User: The target is pimeloyl-ACP methyl ester carboxylesterase from Pseudomonadota.

Target sequence: MFSMTRSMINQNSESSQLARKSSSFSGSGMADLTAAVDNPPKWLHEAMQVPREEGFVTVDGCDIRYFRWGDRTKPSIIMLHGFLAHSRCWAFIAPFLAEHYHVVAYDMSGMGDSGKRDAYPIEVRIDELLGVTEQTGLFGHESKPTIIAHSYGGQVAVSAVHEHPDKFAGMIICDLMIMRPSVLEANAEKFKPPGNQNASRPNRVYPDYPTAKGRFVLAPPQKVEVPELFDFMAFHSLREVDGGWQWKFDPGVFRREPGFETKWAKTGERVVSAPGRKAVIYGKKSYLFNDDSAAYLTELIDELEQMPFPIIDIPDARHHLMLDQPIALLTALKTVLAVWK

Starting minibinder sequence: GRMTLREIFMLVYFLFFNNSYQLKYIKAVPAEGDEDEGDAITVILRSANTGELLVLIFIRDEDGEYTEVPLTEEEFEEVDEFLDENYRVAFL

Backbone model:
């Protein structure tokens, strides 16, 4: 039987609301760090000691993992991860933003700790962004929230601000693939999809963690500049299951809706014409966004008569900016956010 | 046709996102450091829709551009065994 204190709490509708609220928990990222990383550098250790709430919210019947930092009365930031990644890619950046911001990062459905769906069209991604932002209280500040997004998360951000122009103050897009249409046309035959026919195959179960971890790589390939961040991401991409270790992602995330390639062809135009404030940050050594991509955006700004916005390179970063140049990325983010105040 | 390294990774990225492929293996020689301009690039993808493998091999020429070369029939027959020992994928 519950204690008298617990029993008293559980006897009414407020006990039910407190129980639902208590499904979130306050702590820090230290357990996540120590599970994945031996001998972390001091800055990473300090980041993970910053107070953090974690929990789940339900969006359209799917449980969505979130992490929250910072004072709820401060301006709001919502952070979006790339494809097959998870919100812990922000776990060593968000704590530093939390000094001045109320920060939430979440796992998109089918990835990280979040539940699975039968399909993952862009509309589902937008609904999740809105639902998490609402249920974590980020719409409660007098200023509208800012989106910070990496890679595929940038497509979600761009789509969301177009569909909901009054909900967000702006977006900071980190290394989203953007190319001139002529590049797509030159390679059009190579970009044509095969037909969709069957459900995705189940993820493999590896006999032990070292075997599973040995299969974790970054794509596009890049040098591992900070092994501790690589190890952290690898560990939290896997779960222990009966018989071994398995990737967390739902293989169903690979199924695509028709016309997906057309949306990628228009990404530059959609970024430039997006309502609200914009900034683009990219790795100077990235394969997915380069100086020609930056020039293309500048040309589009002129052609579409839009306000210029920051396009910032990080000289030594590749596609996975937070994993190879986390401090430079953090500095760029803080600078953009400071200008936007 | 001939492709730059950037065009190869853009192709792989579009196959991954657009064509329902799961990346199973990728290596550019050399695999470490800033030497992304290796002599060969190997990419192995598996269709989420059909389960069939797509194997792409690119060889660098004297001008620093890459040409796709076909797998030999013998090499293709060995892909499943290669993947059993070398399978690497988590796309971020």
């Amino acid at each position: 039987m519950f204690s008298m204190t617990r029993s008293m709490i559980n006897q009414n509708s407020e006990s039910s609301q407190l129980a639902r609220k208590s499904s979130s928990f306050s702590g820090s990222g230290m357990a996540d760090l120590t599970a994945a990383v031996d001998n972390p550098p001091k800055w990473l250790h300090e980041a993970m000691q910053v107070p953090r709430e974690e929990g789940f919210v339900t969006v359209d019947g799917c449980d969505i993992r979130y992490f929250r930092w910072g004072d709820r009365t401060k301006p709001s930031i919502i952070m979006l991860h790339g494809f097959l990644a998870h919100s812990r890619c922000w776990a060593f950046i968000a704590p530093f933003l939390a000094e001045h911001y109320h920060v939430v990062a979440y796992d998109m459905s089918g990835m990280g700790d979040s539940g699975k769906r039968d399909a993952y069209p862009i509309e589902v991604r937008i609904d999740e962004l809105l639902g998490v932002t609402e249920q974590t209280g980020l719409f409660g500040h007098e200023s509208k929230p800012t989106i910070i997004a990496h890679s595929y998360g940038g497509q979600v951000a761009v789509s969301a601000v177009h569909e909901h122009p009054d909900k967000f103050a702006g977006m900071i897009i980190c290394d989203l693939m953007i190319m001139r249409p002529s590049v797509l046309e030159a390679n059009a035959e190579k970009f044509k999809p095969p037909g969709n026919q069957n459900a995705s195959r189940p993820n493999r179960v590896y006999p032990d963690y070292p075997t599973a971890k040995g299969r974790f790589v970054l794509a596009p390939p890049q040098k591992v500049e900070v092994p501790e961040l690589f190890d952290f991401m690898a560990f939290h991409s896997l779960r222990e299951v009966d018989g071994g270790w398995q990737w967390k992602f739902d293989p169903g995330v690979f199924r695509r809706e028709p016309g997906f390639e057309t949306k990628w062809a228009k990404t530059g135009e959609r970024v430039v014409s997006a309502p609200g404030r914009k900034a683009v940050i990219y790795g100077k050594k990235s394969y997915l966004f380069n100086d020609d991509s930056a020039a293309y955006l500048t040309e589009l700004i002129d052609e579409l008569e839009q306000m210029p916005f920051p396009i910032i390179d990080i000289p030594d970063a590749r596609h996975h900016l937070m994993l190879d140049q986390p401090i430079a990325l953090l500095t760029a983010l803080k600078t953009v956010l400071a200008v936007w105040k | 046709g001939r492709m730059t390294l950037r065009e190869i990774f853009m192709l792989v990225y579009f196959l991954f996102f657009n064509n329902s492929y799961q990346l199973k293996y990728i290596k550019a020689v050399p695999a470490e450091g800033d030497e992304d301009e290796g002599d060969a690039i190997t990419v192995i993808l598996r269709s989420a829709n059909t389960g069939e493998l797509l194997v792409l091999i690119f060889i660098r020429d004297e001008d620093g551009e890459y040409t796709e070369v076909p797998l030999t029939e013998e090499e293709f027959e060995e892909v499943d065994e290669f993947l059993d020992e070398n399978y690497r994928v988590a796309f971020l």

Every structure and binding outcome discussed here is computed rather than measured.

What happens in the first trial, binder Gln22 to Asn?

Model: Gln22, on the binder's first strand, rests against target Phe254. Predicted affinity falls with this substitution. The variant cannot be placed reliably on the target, so any explanation is tentative, but glutamine's particular length and shape may suit this spot.

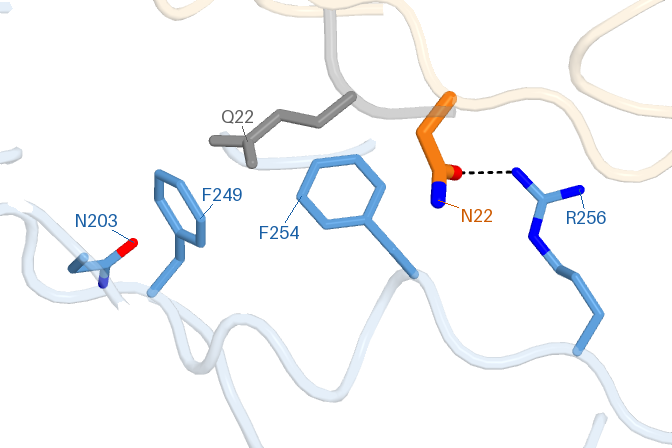
Binder Gln22 to Asn near target Phe249 and Phe254, with the old side chain gray, the new one orange and target residues blue. The close-ups each come from a single predicted structure, whose polar contacts are dashed; the text follows the consensus of the predictions, so the two can differ.

User: What about its neighbor, Leu23 to Lys?

Model: Leu23 only grazes target Ala219. Against the starting design, predicted affinity falls. The modelled binding position is again uncertain, so the contacts cannot explain the loss.

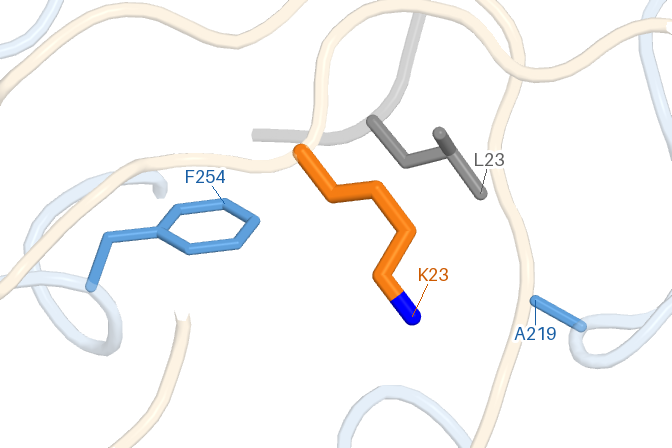
Binder Leu23 to Lys, with target Ala219 and Phe254.

User: How does binder Tyr87 to Glu fare?

Model: This loop tyrosine lies against target Arg204, and its backbone hydrogen-bonds to target Arg215. Predicted affinity rises sharply, and the variant becomes the running best. Glutamate keeps both contacts and adds a salt bridge to Arg204. Pairing opposite charges is the likely benefit, though hydrogen bonds also shift at binder Arg6 and Asn49.

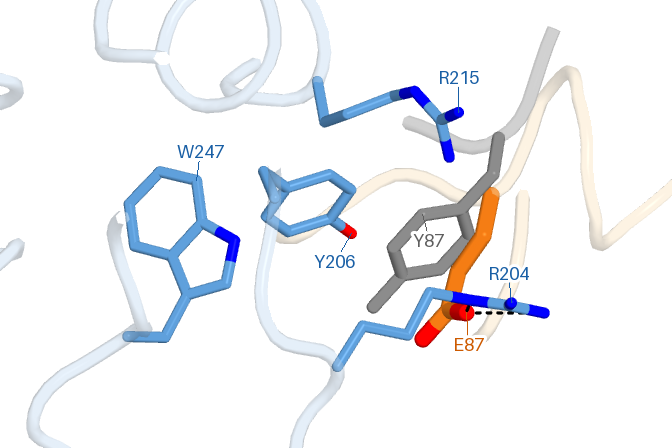
Binder Tyr87 to Glu beside target Arg204 and Arg215.

User: And binder Gln22 to Phe?

Model: In the running best, Gln22 still meets target Phe254. The substitution brings a large fall in predicted affinity. The new ring also touches Phe254, but binder Phe14 and Asn19 lose target Phe191, and binder Leu11 loses target Lys190. The bulk may shift how the binder sits, at a cost that new contacts elsewhere do not repay. Neither a shorter amide nor an aromatic ring matches glutamine here.

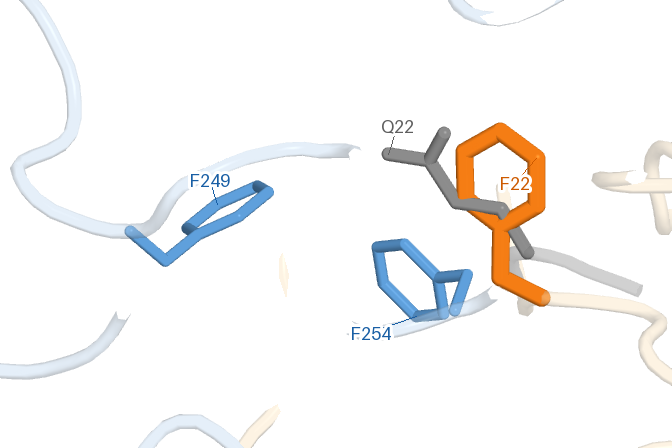
Binder Gln22 to Phe, with target Phe249 and Phe254.

User: What does binder Ala90 to Trp do?

Model: Ala90, on the fifth strand, sits against target Val217. Predicted affinity falls steeply. Tryptophan reaches target Ala219 and Pro221 as well, but contacts along the binder's first helix rearrange, with its Phe14 leaving target Leu184 and Phe191. A large ring here probably gains local contact at the expense of the wider fit.

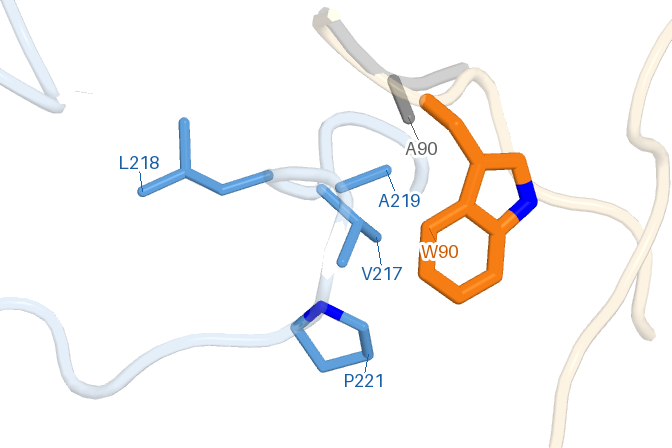
Binder Ala90 to Trp near target Val217, Ala219 and Pro221.

User: What comes of binder Arg6 to Ser?

Model: Arg6, in the first helix, touches target Tyr287 and Asn290, and hydrogen-bonds to the target's Tyr287 backbone, Asn290 and Ser293. Predicted affinity rises, so Ser6 joins Glu87 in the running best. Serine gives up Ser293 but keeps the other hydrogen bonds, while binder Met10 gains target Leu288 and binder Leu11 gains target Asn187. A compact polar side chain may let the helix settle more comfortably.

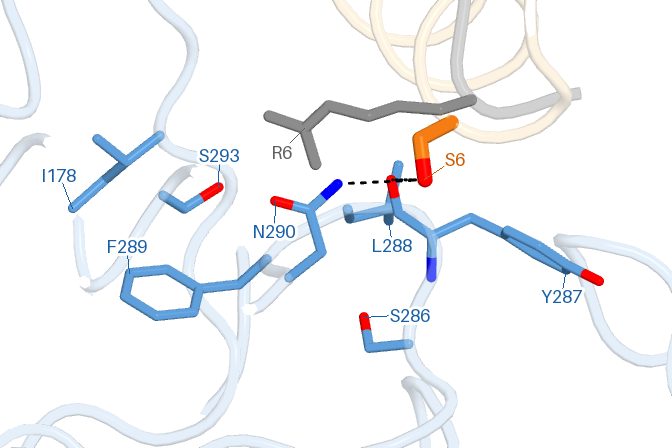
Binder Arg6 to Ser, with target Tyr287, Asn290 and Ser293.

User: How about binder Phe91 to Met?

Model: Phe91, on the fifth strand, nestles among target Leu84, Ala85, Phe216 and Met233. Predicted affinity is essentially unchanged, and Phe91 stays. Methionine loses Leu84 but keeps the rest, and its backbone hydrogen-bonds to target Val217, Ala219 and His320. This nonpolar pocket seems to accept a side chain without a ring.

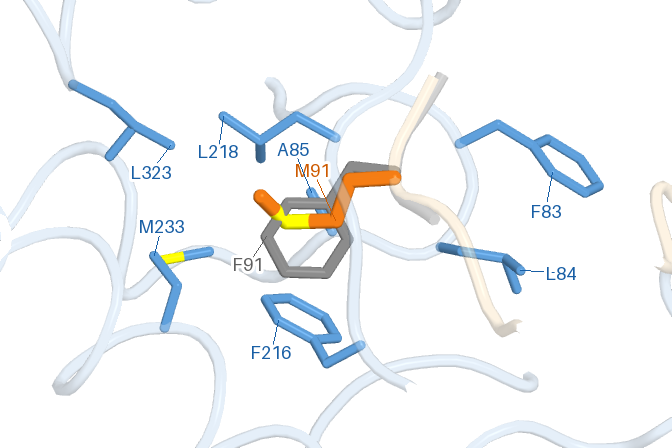
Binder Phe91 to Met among target Leu84, Ala85, Phe216 and Met233.

User: What follows from binder Asn49 to Ser?

Model: This loop asparagine touches target Pro194 and hydrogen-bonds to the backbone of target Gly195. Predicted affinity holds steady, so the substitution is not kept. Serine preserves both interactions, which suggests that either small polar residue can do the job.

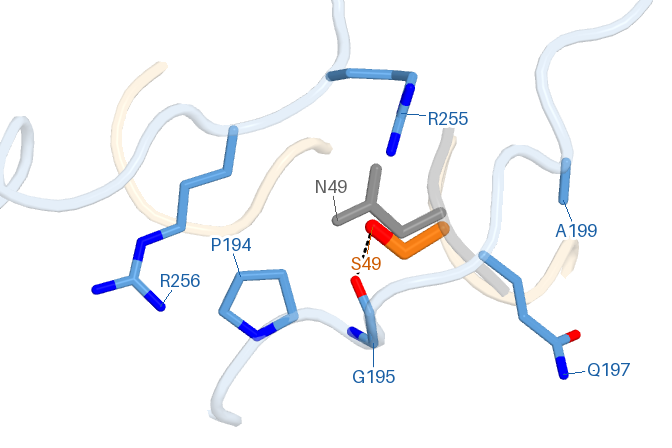
Binder Asn49 to Ser beside target Pro194 and Gly195.

User: And binder Phe16 to Ile?

Model: From the first helix, Phe16 contacts target Phe83 and Phe254. With isoleucine, predicted affinity rises, and Ile16 enters the running best. It retains only Phe254, but elsewhere binder Asn19 hydrogen-bonds to the target's Phe191 backbone, binder Ala90 meets target Ala219, and the binder's Leu92 backbone bonds to target His319. The smaller hydrophobic residue may allow the surrounding interface to fit better.

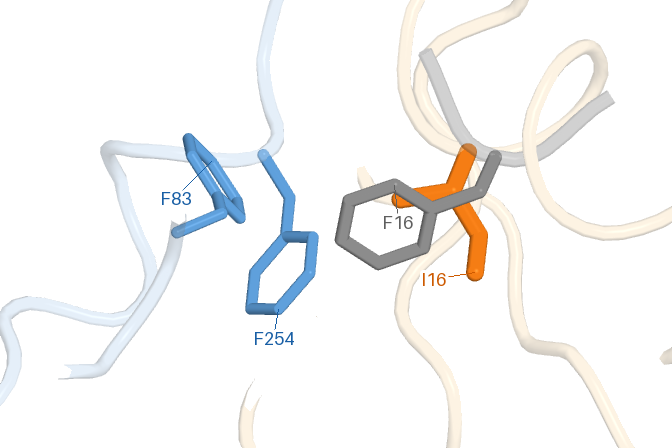
Binder Phe16 to Ile, with target Phe83 and Phe254.

User: What is the effect of binder Asn19 to Tyr?

Model: Asn19, at the end of the first helix, touches target Phe191 and bonds to its backbone. Predicted affinity stays about level, and Asn19 remains. Tyrosine spreads across target Ala188, Phe191, Lys192 and Pro193, while binder Tyr21 takes over the hydrogen bond. The bond from binder Leu92 to target His319 disappears, so gains and losses may cancel.

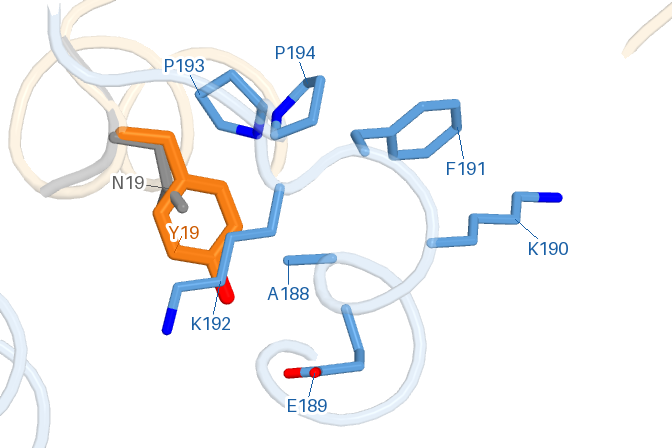
Binder Asn19 to Tyr along target Ala188, Phe191, Lys192 and Pro193.

User: How does binder Phe17 to Trp compare?

Model: Phe17, in the same helix, sits in an aromatic cluster of target Phe83, Tyr152 and Trp264, its backbone bonded to target Arg256. There is no clear change in predicted affinity, so Phe17 is retained. Tryptophan keeps these contacts and adds target Met177. The site apparently has room for the larger ring without rewarding it.

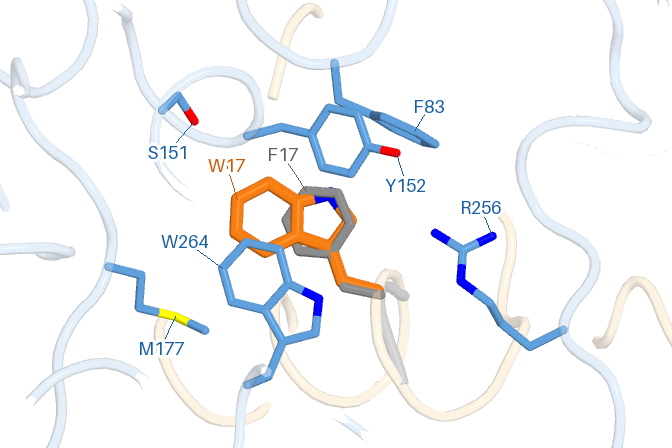
Binder Phe17 to Trp among target Phe83, Tyr152, Met177 and Trp264.

User: What about binder Asp84 to Gln?

Model: Asp84, in the second helix, forms a salt bridge with target Arg204, and its backbone bonds to target Arg215. Predicted affinity is much the same, leaving Asp84 in place. Glutamine replaces the salt bridge with hydrogen bonds to Arg204. These may compensate, especially as binder Glu87 already offers that arginine a negative charge.

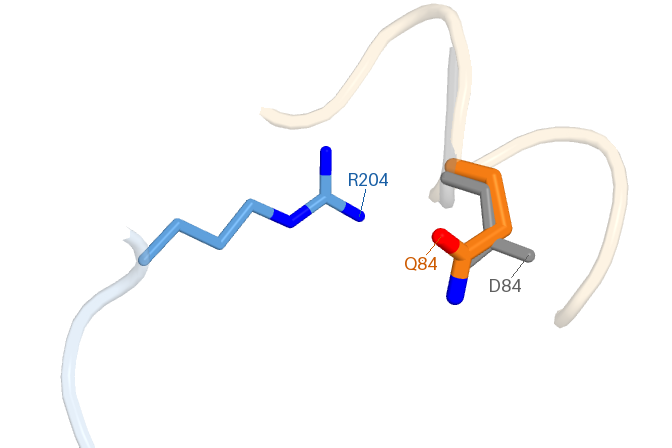
Binder Asp84 to Gln beside target Arg204.

User: What happens with binder Phe91 to Leu?

Model: Phe91 still occupies the pocket of target Leu84, Ala85, Phe216 and Met233. The trial leaves predicted affinity about where it was, and the running best stands. Leucine trades Leu84 for target Leu218 and makes the same backbone hydrogen bonds as methionine. Together, these variants suggest that hydrophobic bulk suffices here.

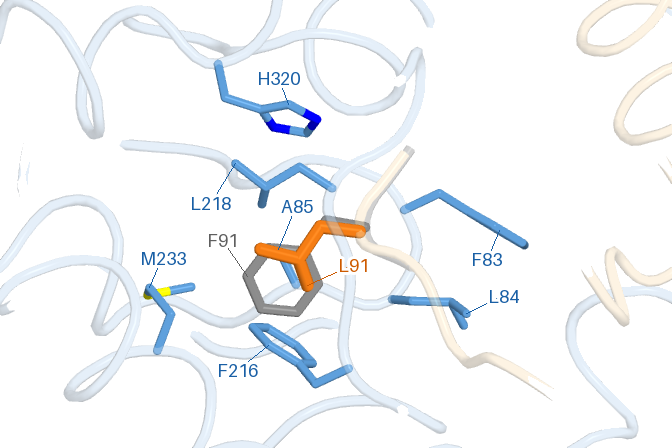
Binder Phe91 to Leu, with target Leu84, Phe216, Leu218 and Met233.

User: And binder Met10 to Val?

Model: Met10, in the first helix, lies against target Met177, Met179 and Leu288. Predicted affinity shows no real shift, so Met10 stays. The shorter valine loses Leu288 but still reaches both methionines, which may be enough for this nonpolar patch.

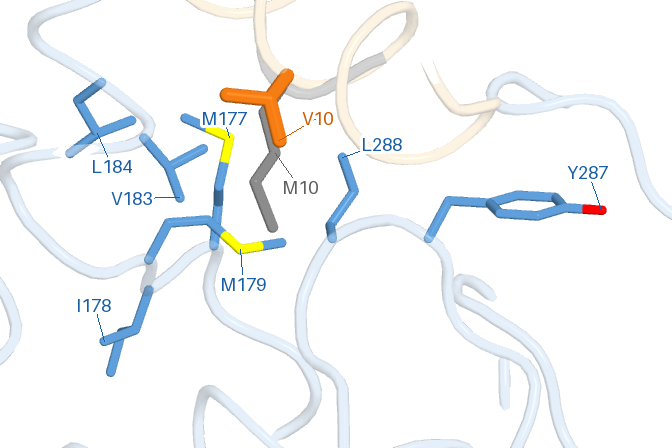
Binder Met10 to Val near target Met177, Met179 and Leu288.

User: What does binder Glu37 to Asp do?

Model: Glu37 hydrogen-bonds from a loop to target Tyr287. Predicted affinity is effectively unchanged, and Glu37 is kept. The shorter aspartate loses the bond and merely brushes the tyrosine, so that bond probably contributes little.

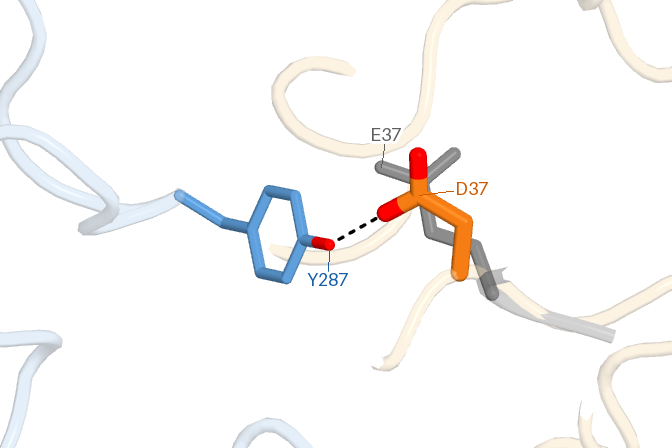
Binder Glu37 to Asp beside target Tyr287.

User: Which design is best overall, and what does this target want from a binder?

Model: The best carries Tyr87 to Glu, Arg6 to Ser and Phe16 to Ile. Its predicted affinity is far above the starting design's, and its interface is modelled with confidence.

Its sequence is: GRMTLSEIFMLVYFLIFNNSYQLKYIKAVPAEGDEDEGDAITVILRSANTGELLVLIFIRDEDGEYTEVPLTEEEFEEVDEFLDENERVAFL

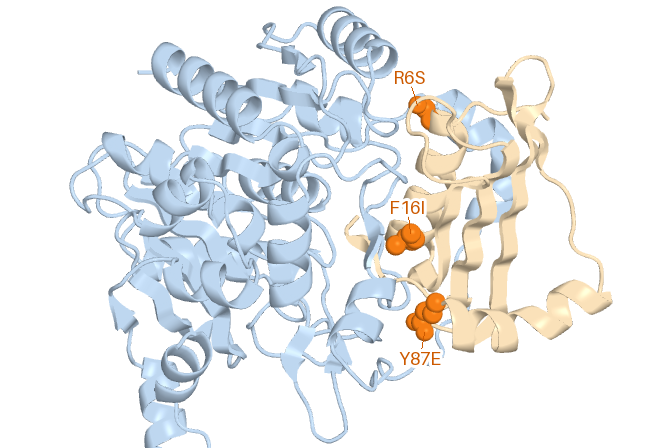
The whole final complex, with the target pale blue, the binder pale orange and the side chains that differ from the start as orange spheres.

The predictions favor a first helix with a hydrophobic face. Binder Met10 covers target Met177 and Met179, Ile16 meets target Phe254, and Phe17 fills the target's aromatic cluster, supported by binder Phe9, Tyr13 and Phe14, which no trial varies. Valine is tolerated at binder position 10 and tryptophan at 17. Smaller residues do better at 6 and 16: a hydrogen-bonding serine and a nonpolar isoleucine.

Near the binder's other end, they favor glutamate at 87 to pair with target Arg204, the substitution with the largest predicted gain. Binder Val89 makes backbone hydrogen bonds with target Arg215 and Val217, position 90 is better as alanine than tryptophan, and 91 accepts phenylalanine, methionine or leucine. Binder positions 37, 49 and 84 tolerate the polar alternatives tried.

The changes to avoid in the binder are tryptophan at 90, asparagine or phenylalanine in place of Gln22, and lysine in place of Leu23. Throughout, the predictions seem to favor side chains that let the whole interface fit over those that simply touch more of the target.